# Side-chain swaps in a nanobody against a DUF6036 protein

The target is a bacterial DUF6036 domain-containing protein.

Target sequence: MLTVEKIKELFEALNEKLKLRGDIGEIGIIGGAVMCLVYQSRKATRDVNAIFKPTHVIRQCAAELAASYHLPTDWLNDAAKGYLQNTFKRQDVMNLSHLRIWAPEAEYMLAMKCLSARWDTHDREDVIFLIQFLKIDSAERVFKLIESYYPKKQIPPKTQFFIEEVFDPKEKKP

Starting nanobody, numbered sequentially along its chain: DVQLQASGGGSVQAGGSLRLSCVASQNIDSFDALGWYRQVPGSQRERVALILEGIPMYAGSVEGRFTISRDNAKNSIYLQMNNLKPEDSAVYYCRAKNSGEYWGQGTQVTVSS

Folding the sequences together gives this model.
Amino acid sequence: MLTVEKIKELFEALNEKLKLRGDIGEIGIIGGAVMCLVYQSRKATRDVNAIFKPTHVIRQCAAELAASYHLPTDWLNDAAKGYLQNTFKRQDVMNLSHLRIWAPEAEYMLAMKCLSARWDTHDREDVIFLIQFLKIDSAERVFKLIESYYPKKQIPPKTQFFIEEVFDPKEKKP
Amino acid sequence: DVQLQASGGGSVQAGGSLRLSCVASQNIDSFDALGWYRQVPGSQRERVALILEGIPMYAGSVEGRFTISRDNAKNSIYLQMNNLKPEDSAVYYCRAKNSGEYWGQGTQVTVSS
Repeated sequence: MLTVEKIKELFEALNEKLKLRGDIGEIGIIGGAVMCLVYQSRKATRDVNAIFKPTHVIRQCAAELAASYHLPTDWLNDAAKGYLQNTFKRQDVMNLSHLRIWAPEAEYMLAMKCLSARWDTHDREDVIFLIQFLKIDSAERVFKLIESYYPKKQIPPKTQFFIEEVFDPKEKKP
Repeated sequence: DVQLQASGGGSVQAGGSLRLSCVASQNIDSFDALGWYRQVPGSQRERVALILEGIPMYAGSVEGRFTISRDNAKNSIYLQMNNLKPEDSAVYYCRAKNSGEYWGQGTQVTVSS
């Protein structure tokens, strides 16, 4: 498990490797690492799922760090790259001399988490957190937000039930 | 049909504790949402705590003071209420939901200052 402190240490080490090479890198983090670094709703994550450029250089530097830190070779990976839409706002996470780290806006994170193929306990917890963080007050607003980023995807019935139960239907008297 | 039996209410001084219990007539594993609600006469019933697909959630007014839990072996749902305040006085109802929605009969909690 990678703690917030460890991830920051690894990004600083990655920055130093880029500096020695004379390269500048960019990493857009997604998944659990965003919840750790930006929102601090989790203390640790298994890996850093991201998109990054220059891809070959950063992949090589990450592999060297995996060896020296005794980490899995995929501690930094782009496995979810194909699920990303290209129309979302970015926010800065860390700005180092040779490395920029950014994350998607919270609204996009919510939409992406709601459509997660795994829909595991962490995804469900992150969805609850993001709904509260964004101060969304109805399931309908969540569904519209998902549709705005993913107009061609249907929301699974199990996900719809979960989102509806997050909101207490107060106008309906028992 | 599912029956829910709530118990554990009573009178307590402010700062005190109570533990509410709710026993289901069948296996609670079949429910996706398990919760506790409360109602003061003349007001709408409000959600206090929920376990939604294993994830606990709480109303802001009780966060850090109340704990919802479950015991599948006993088909039971619990609400541990600590540091009780007079505004916590209400009838407390347990709820279980899947395709159907089921409510307990309620248990009175009275907190005196």

All structures and binding effects here are model predictions, so experiments might show something different.

## The CDR2 loop and its neighbours

The first mutant combines D32G, L52T, I55E and R95K, and its predicted effect is to reduce binding sharply relative to the starting design. Before the swaps, binder D32 rests on target F161, L52 on target F162, E165 and V166, and I55 on target R124, E125, I128 and F162. Binder R95 forms a salt bridge with target E165. The mutant has no reliable pose. Making two hydrophobic contact residues polar is a plausible cause, but no swap is isolated. The starting design remains the current lead.

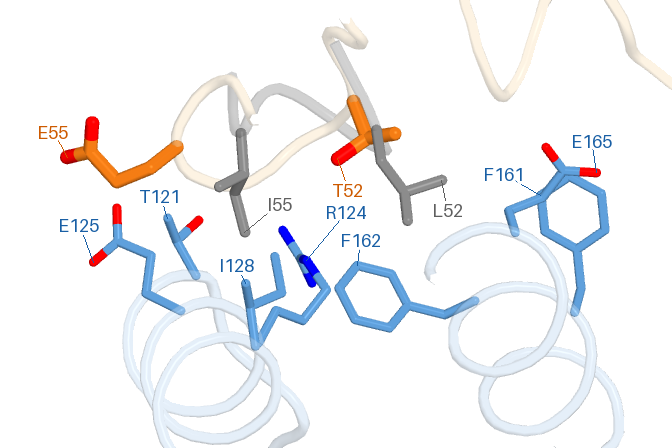
I55E and L52T are overlaid on the earlier pose, with old side chains gray, new ones orange and target residues, including I128 and F162, blue. Throughout, dashed lines are the polar contacts of just the one model drawn; the description keeps to bonds found in a majority of the models.

With L50F and E53Y introduced, predicted affinity falls. Binder position 50 only grazes target E165 either way. Binder Y53 keeps the packing on target R124 and F162 and adds F161, but lacks the glutamate's salt bridge to R124. Reaching an extra aromatic neighbour does not guarantee a better design.

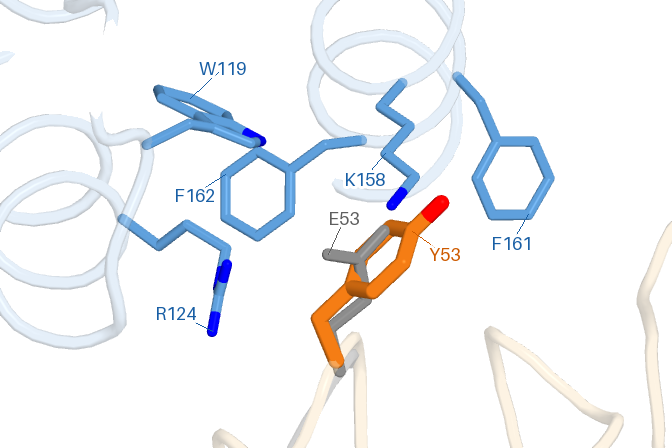
E53Y is shown beside target R124, F161 and F162.

The mutant carrying L52V, I55N, R95T and N98L is predicted to bind far less tightly than the current lead. Binder N98 only brushes target F161, whereas the other three original residues make substantial contacts. No dependable pose emerges, perhaps because the swaps remove both hydrophobic surface near target F162 and the positive charge facing target E165.

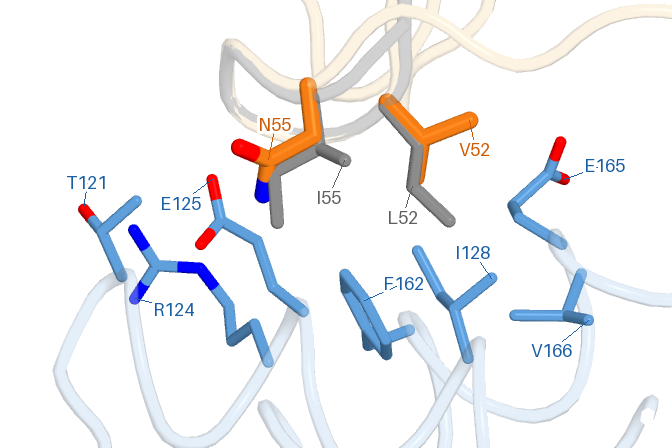
L52V and I55N are laid onto the earlier pose near target I128, F162 and V166.

For A33L, L50F, L52F and R95K together, computed binding is much lower. In the current lead, binder A33 and L50 lie at the edge of target E165, while binder L52 and R95 engage it directly. Enlarging three side chains around one target residue may crowd the site, although there is no trustworthy pose to confirm this.

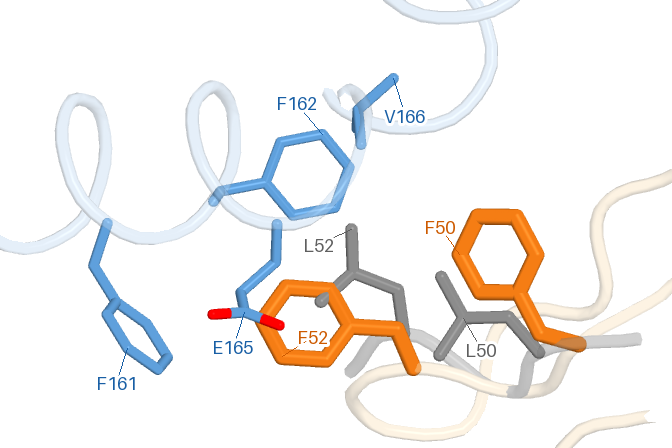
L52F and L50F appear with target F161, F162, E165 and V166.

Once E53T, M57R, K97L and N98S are made, the modelled interaction weakens. The original residues face target R124, I128, F161, F162 and E165, but the mutant settles elsewhere. Binder T53 hydrogen-bonds to target E26, and binder R57 forms a salt bridge with the same glutamate. Binder L97 lies against target P54 and V57, and binder S98 makes a backbone hydrogen bond with target H56. These contacts apparently do not compensate for leaving the original site.

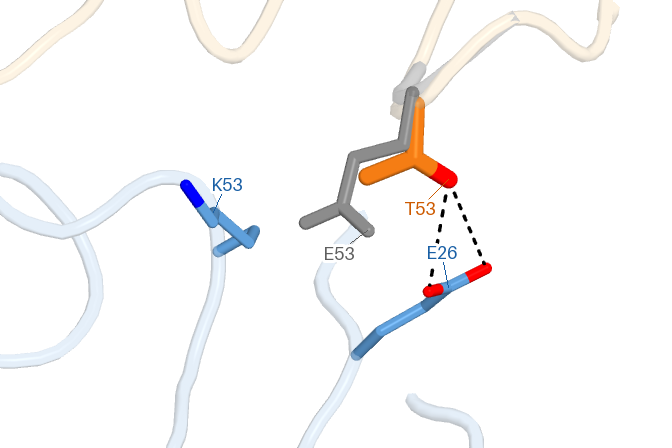
E53T is shown near target E26 and K53, with the old binder laid onto the new pose.

The predicted effect of I55V with P56L is to improve binding. Binder V55 keeps the isoleucine's contacts with target R124, E125 and I128 but lets go of F162. Position 56 has no lasting contact before or after.

Elsewhere, binder D32 gains a salt bridge to target K158, binder A33 reaches target F161, and the backbone of binder E53 hydrogen-bonds to target R124. Binder K97 loses its packing on target E165. A smaller side chain and the removal of a rigid proline may let the loop seat differently. Both swaps enter the current lead.

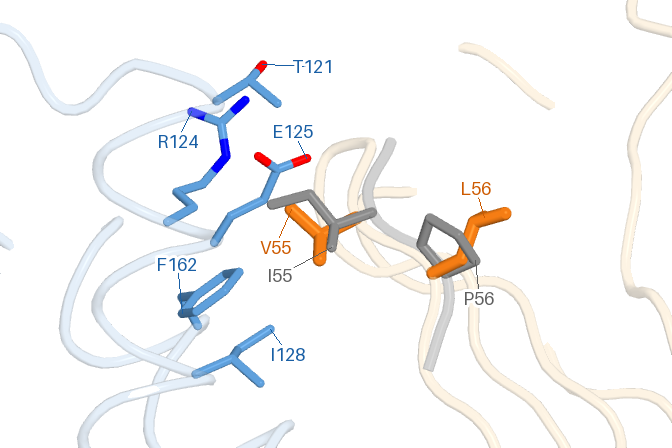
I55V and P56L are shown with target R124, E125, I128 and F162.

## The surface around target F161 and E165

With D32N and A33D introduced, expected affinity drops steeply. Binder D32 pairs with target K158 and touches F161, whereas neutral N32 holds no steady contact. Binder A33 packs against target F161 and E165, but D33 puts a negative charge near target E165 and D168. The pair probably removes an attraction and adds a repulsion.

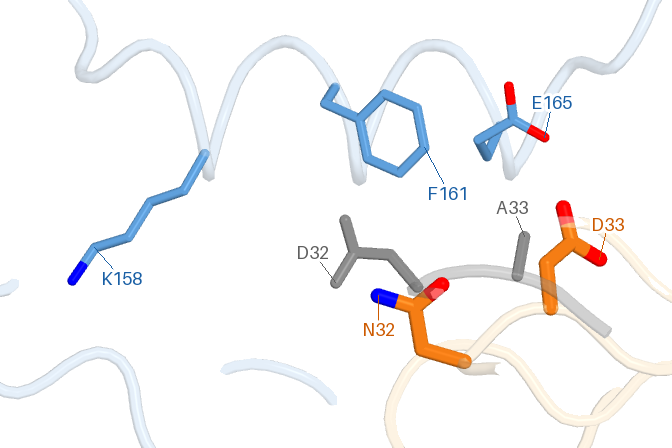
A33D and D32N appear beside target K158, F161 and E165.

The mutant with A33Y and V55N forms a much weaker predicted complex than the current lead. It cannot be placed with confidence, so only the old contacts offer clues. Tyrosine may be too large where binder A33 meets target F161 and E165, and asparagine may be too polar where binder V55 meets target I128.

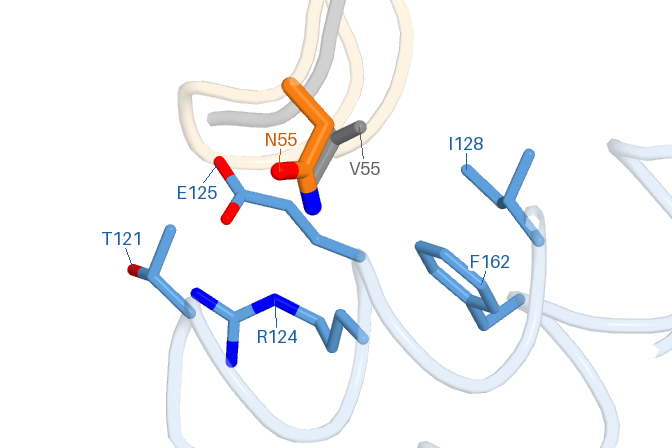
V55N is overlaid on the earlier pose beside target R124, E125 and I128.

For L52Y with R95M, modelled binding is far lower. In the current lead, binder L52 nestles among target F161, F162, E165 and V166, and binder R95 pairs with target E165 and D168. Tyrosine adds bulk and a hydroxyl, while methionine cannot form salt bridges. Either change could explain why no convincing pose is found.

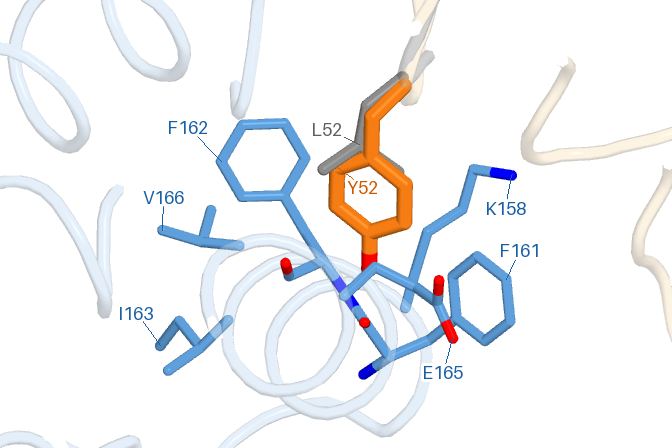
L52Y is laid onto the earlier pose among target F161, F162, E165 and V166.

Once D32S, A33T, L50H and K97I are made, the predicted interaction is severely undermined. In this comparison, the current lead has salt bridges from binder D32 to target K158 and from binder K97 to target E165, with binder A33 and L50 also bordering E165. Removing both charges may be responsible, but the mutant's placement is too uncertain to tell.

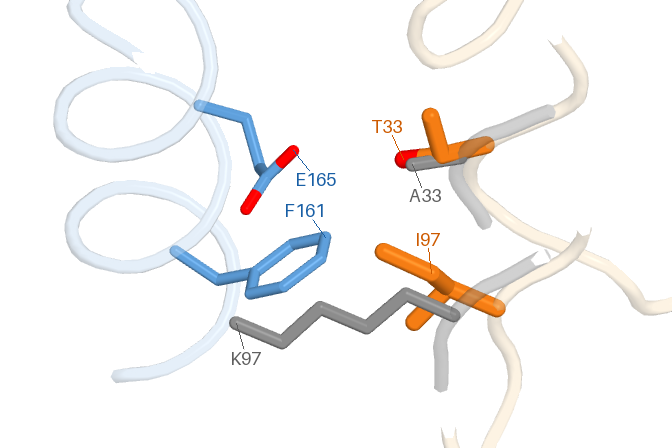
K97I and A33T are shown with target F161 and E165.

## The surface around target R124 and F162

Relative to the current lead, L50I with E53Y reduces predicted binding. Binder position 50 still only skims target E165. Binder Y53 retains the backbone hydrogen bond to target R124 and the packing on R124 and F162, but no longer reaches K158. The salt bridges of binder D32 and K97 also disappear, as does the contact of binder A33 with target F161. This suggests that the swaps disturb how the neighbouring loops sit.

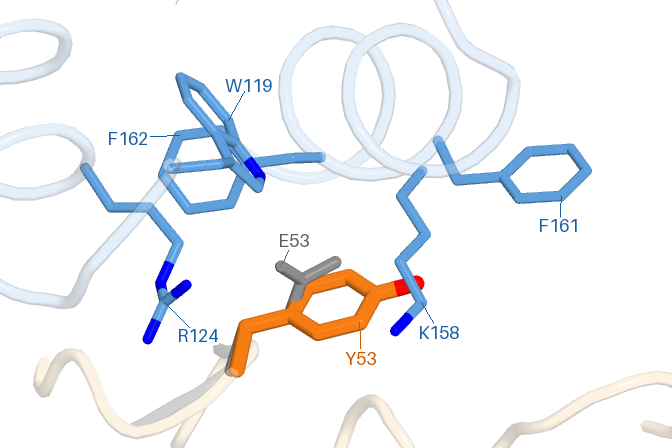
E53Y appears among target W119, R124, K158 and F162.

With E53M and G54N introduced, computed affinity rises. Binder M53 keeps the glutamate's backbone hydrogen bond to target R124 and its packing on R124, K158 and F162. Binder N54 lightly touches target T121 and R124, where glycine has no steady contact. Such similar contacts explain little, though flexible, nonpolar methionine may suit the aromatic ring and the hydrocarbon stems of arginine and lysine. Both swaps are carried forward.

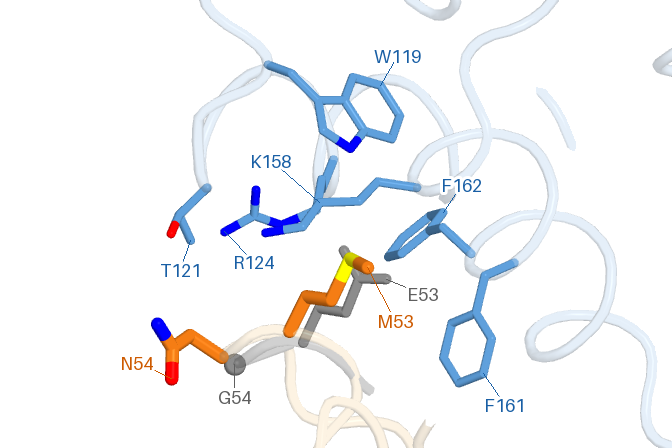
E53M and G54N are shown with target T121, R124, K158 and F162.

## Across the three binding loops

The mutant with A33L, M57L, Y58I and N98L is predicted to bind more tightly than the current lead. Binder L33 lies against target F161 and E165, where alanine in this lead reaches only F161. Binder position 57 trades packing on target I128 for glancing contacts with I128, E165 and V166. Position 58 has no steady contact either way, and position 98 loses its faint touch on target F161.

Binder D32 also gains packing on target K158, and binder V55 on target F162, while binder K97 loses its salt bridge to target E165. Better filling at position 33 is a reasonable inference, but the gain belongs to all four swaps, which join the current lead.

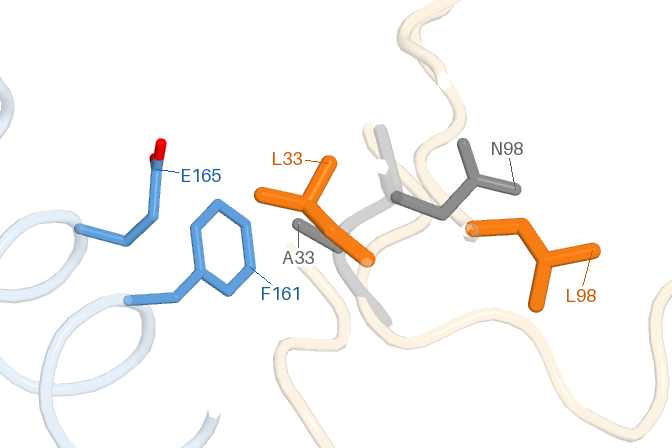
A33L and N98L appear with target F161 and E165.

For N54Q, V55Q, L57N and R95H, expected binding is much lower. Binder N54 and L57 make only light contacts, whereas V55 covers target R124, E125, I128 and F162, and R95 pairs with target E165. No reliable pose results. Polar glutamine at 55 and a shorter, mostly neutral histidine at 95 are the likeliest causes.

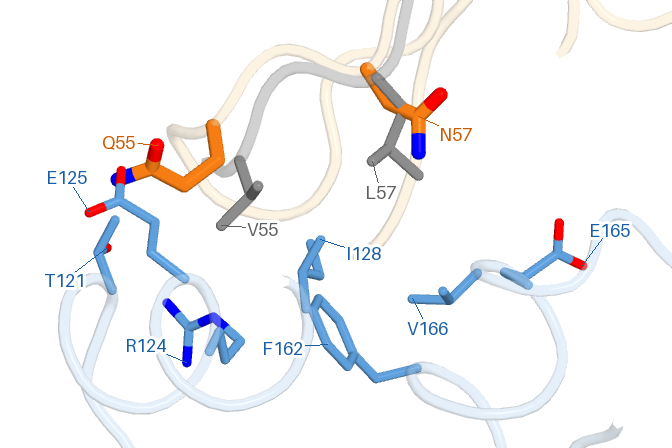
V55Q and L57N are overlaid on the earlier pose near target I128, F162 and V166.

Once L33I and L52D are made, the modelled interaction is greatly weakened. Both original leucines rest on target F161 and E165, and binder L52 also meets target F162. The mutant's position is unresolved, but aspartate at 52 would probably bury a charge beside two aromatic rings and another acid. The contribution of L33I cannot be separated.

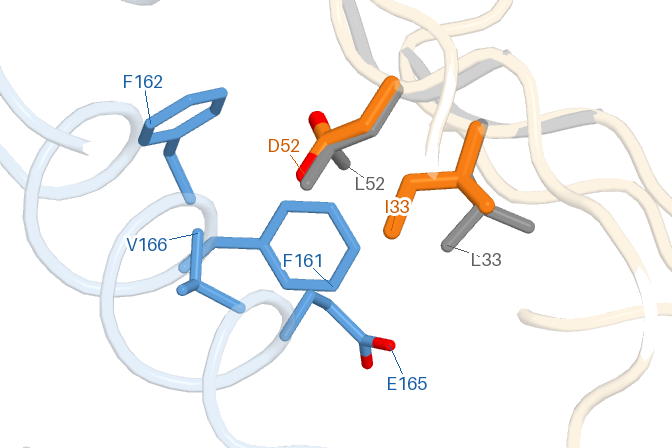
L52D and L33I are laid onto the earlier pose beside target F161, F162 and E165.

The computed effect of D32E with M53Y is a large reduction in binding. Binder Y53 keeps methionine's contacts with target R124, K158, F161 and F162. Binder E32, however, loses the aspartate's salt bridge to target K158 and merely grazes F161. Length may therefore matter as well as charge at 32, although tyrosine at 53 also accompanies two earlier setbacks.

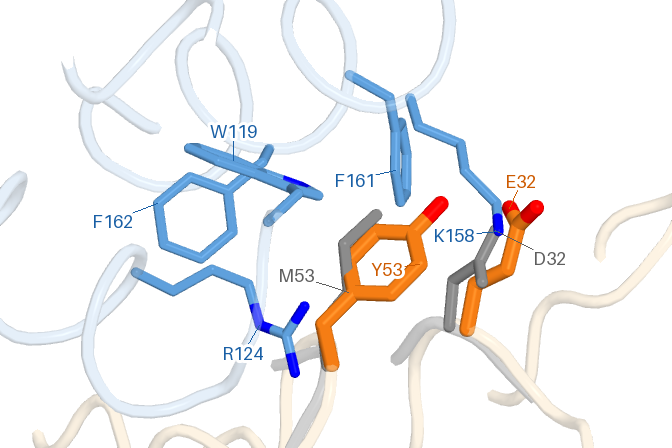
M53Y and D32E are shown with target R124, K158, F161 and F162.

With L50F, L52M, V55E and R95Y introduced, predicted affinity falls sharply. Binder L50 is peripheral, but the other swaps alter both the packing around target F162 and the salt bridge to target E165. Glutamate at 55 would also bring a negative charge near target E125 and I128. Without a credible pose, these explanations remain tentative.

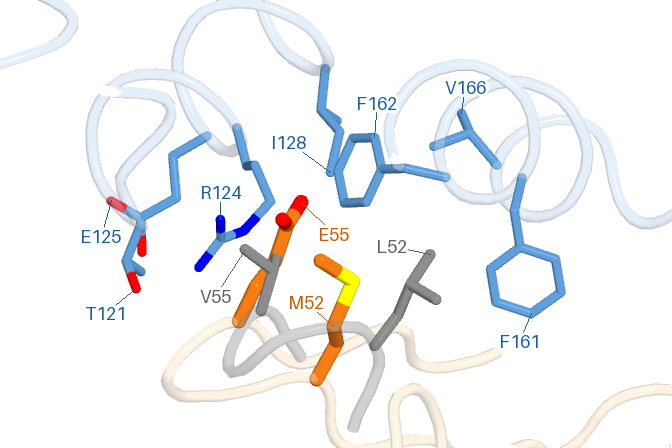
L52M and V55E are overlaid on the earlier pose near target E125, I128 and F162.

The mutant carrying L52I, V55Q, L57I and K97V is expected to bind far less tightly than the current lead. Before the swaps, binder L52 and V55 share target F162, binder L57 brushes target I128, and binder K97 leans on target F161. The mutant finds no clear placement. A polar residue at 55 is again a suspect, though the three new beta-branched side chains may also fit poorly.

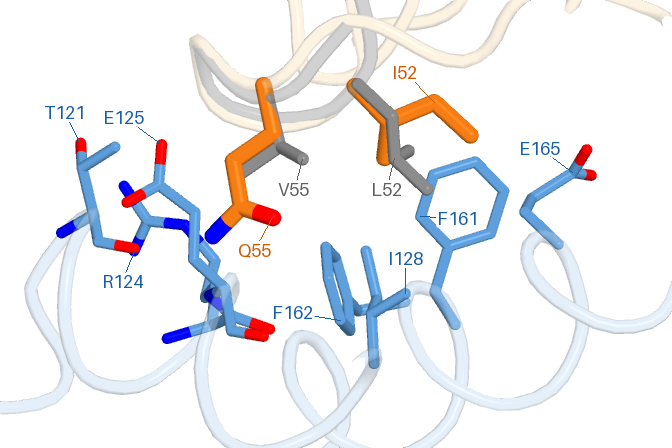
V55Q and L52I are laid onto the earlier pose beside target I128, F161 and F162.

## The interface as a whole

The best design carries A33L, E53M, G54N, I55V, P56L, M57L, Y58I and N98L. It is predicted to bind far better than the starting nanobody, with a confidently modelled interface.

Final sequence: DVQLQASGGGSVQAGGSLRLSCVASQNIDSFDLLGWYRQVPGSQRERVALILMNVLLIAGSVEGRFTISRDNAKNSIYLQMNNLKPEDSAVYYCRAKLSGEYWGQGTQVTVSS

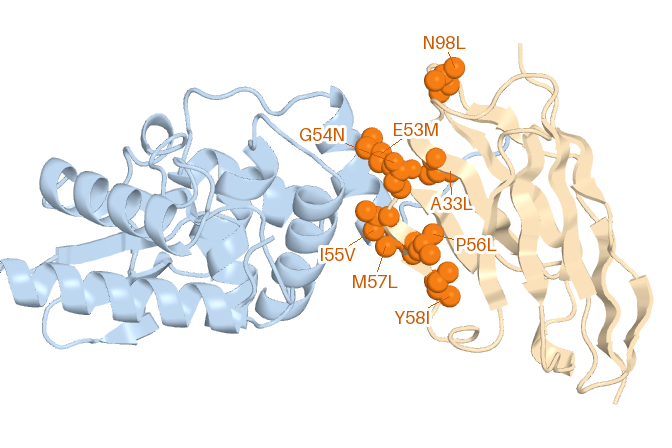
The final complex shows the target in pale blue and the binder in pale orange, with side chains that differ from the start as orange spheres.

The predictions favor nonpolar, nonaromatic side chains over target I128, F161 and F162: leucine at binder positions 33 and 52, methionine at 53 and valine at 55. Binder K97 adds packing on target F161, and the backbone of binder M53 hydrogen-bonds to target R124.

Around this patch they favor complementary charges, with binder D32 facing target K158 and binder R95 facing target E165. The unchanged framework contributes too. Binder R47 hydrogen-bonds to the backbone of target E165 and V166, while target E171 forms a salt bridge with binder R45 and rests against binder W103.

The predictions argue against polar or acidic residues at binder position 55, aspartate or tyrosine at 33, tyrosine at 53, and the replacements tried for D32, L52 and R95. Since every mutant combines swaps, these preferences are inferred from recurring patterns. Together they favor a closely fitted aliphatic centre with its flanking salt bridges kept in place.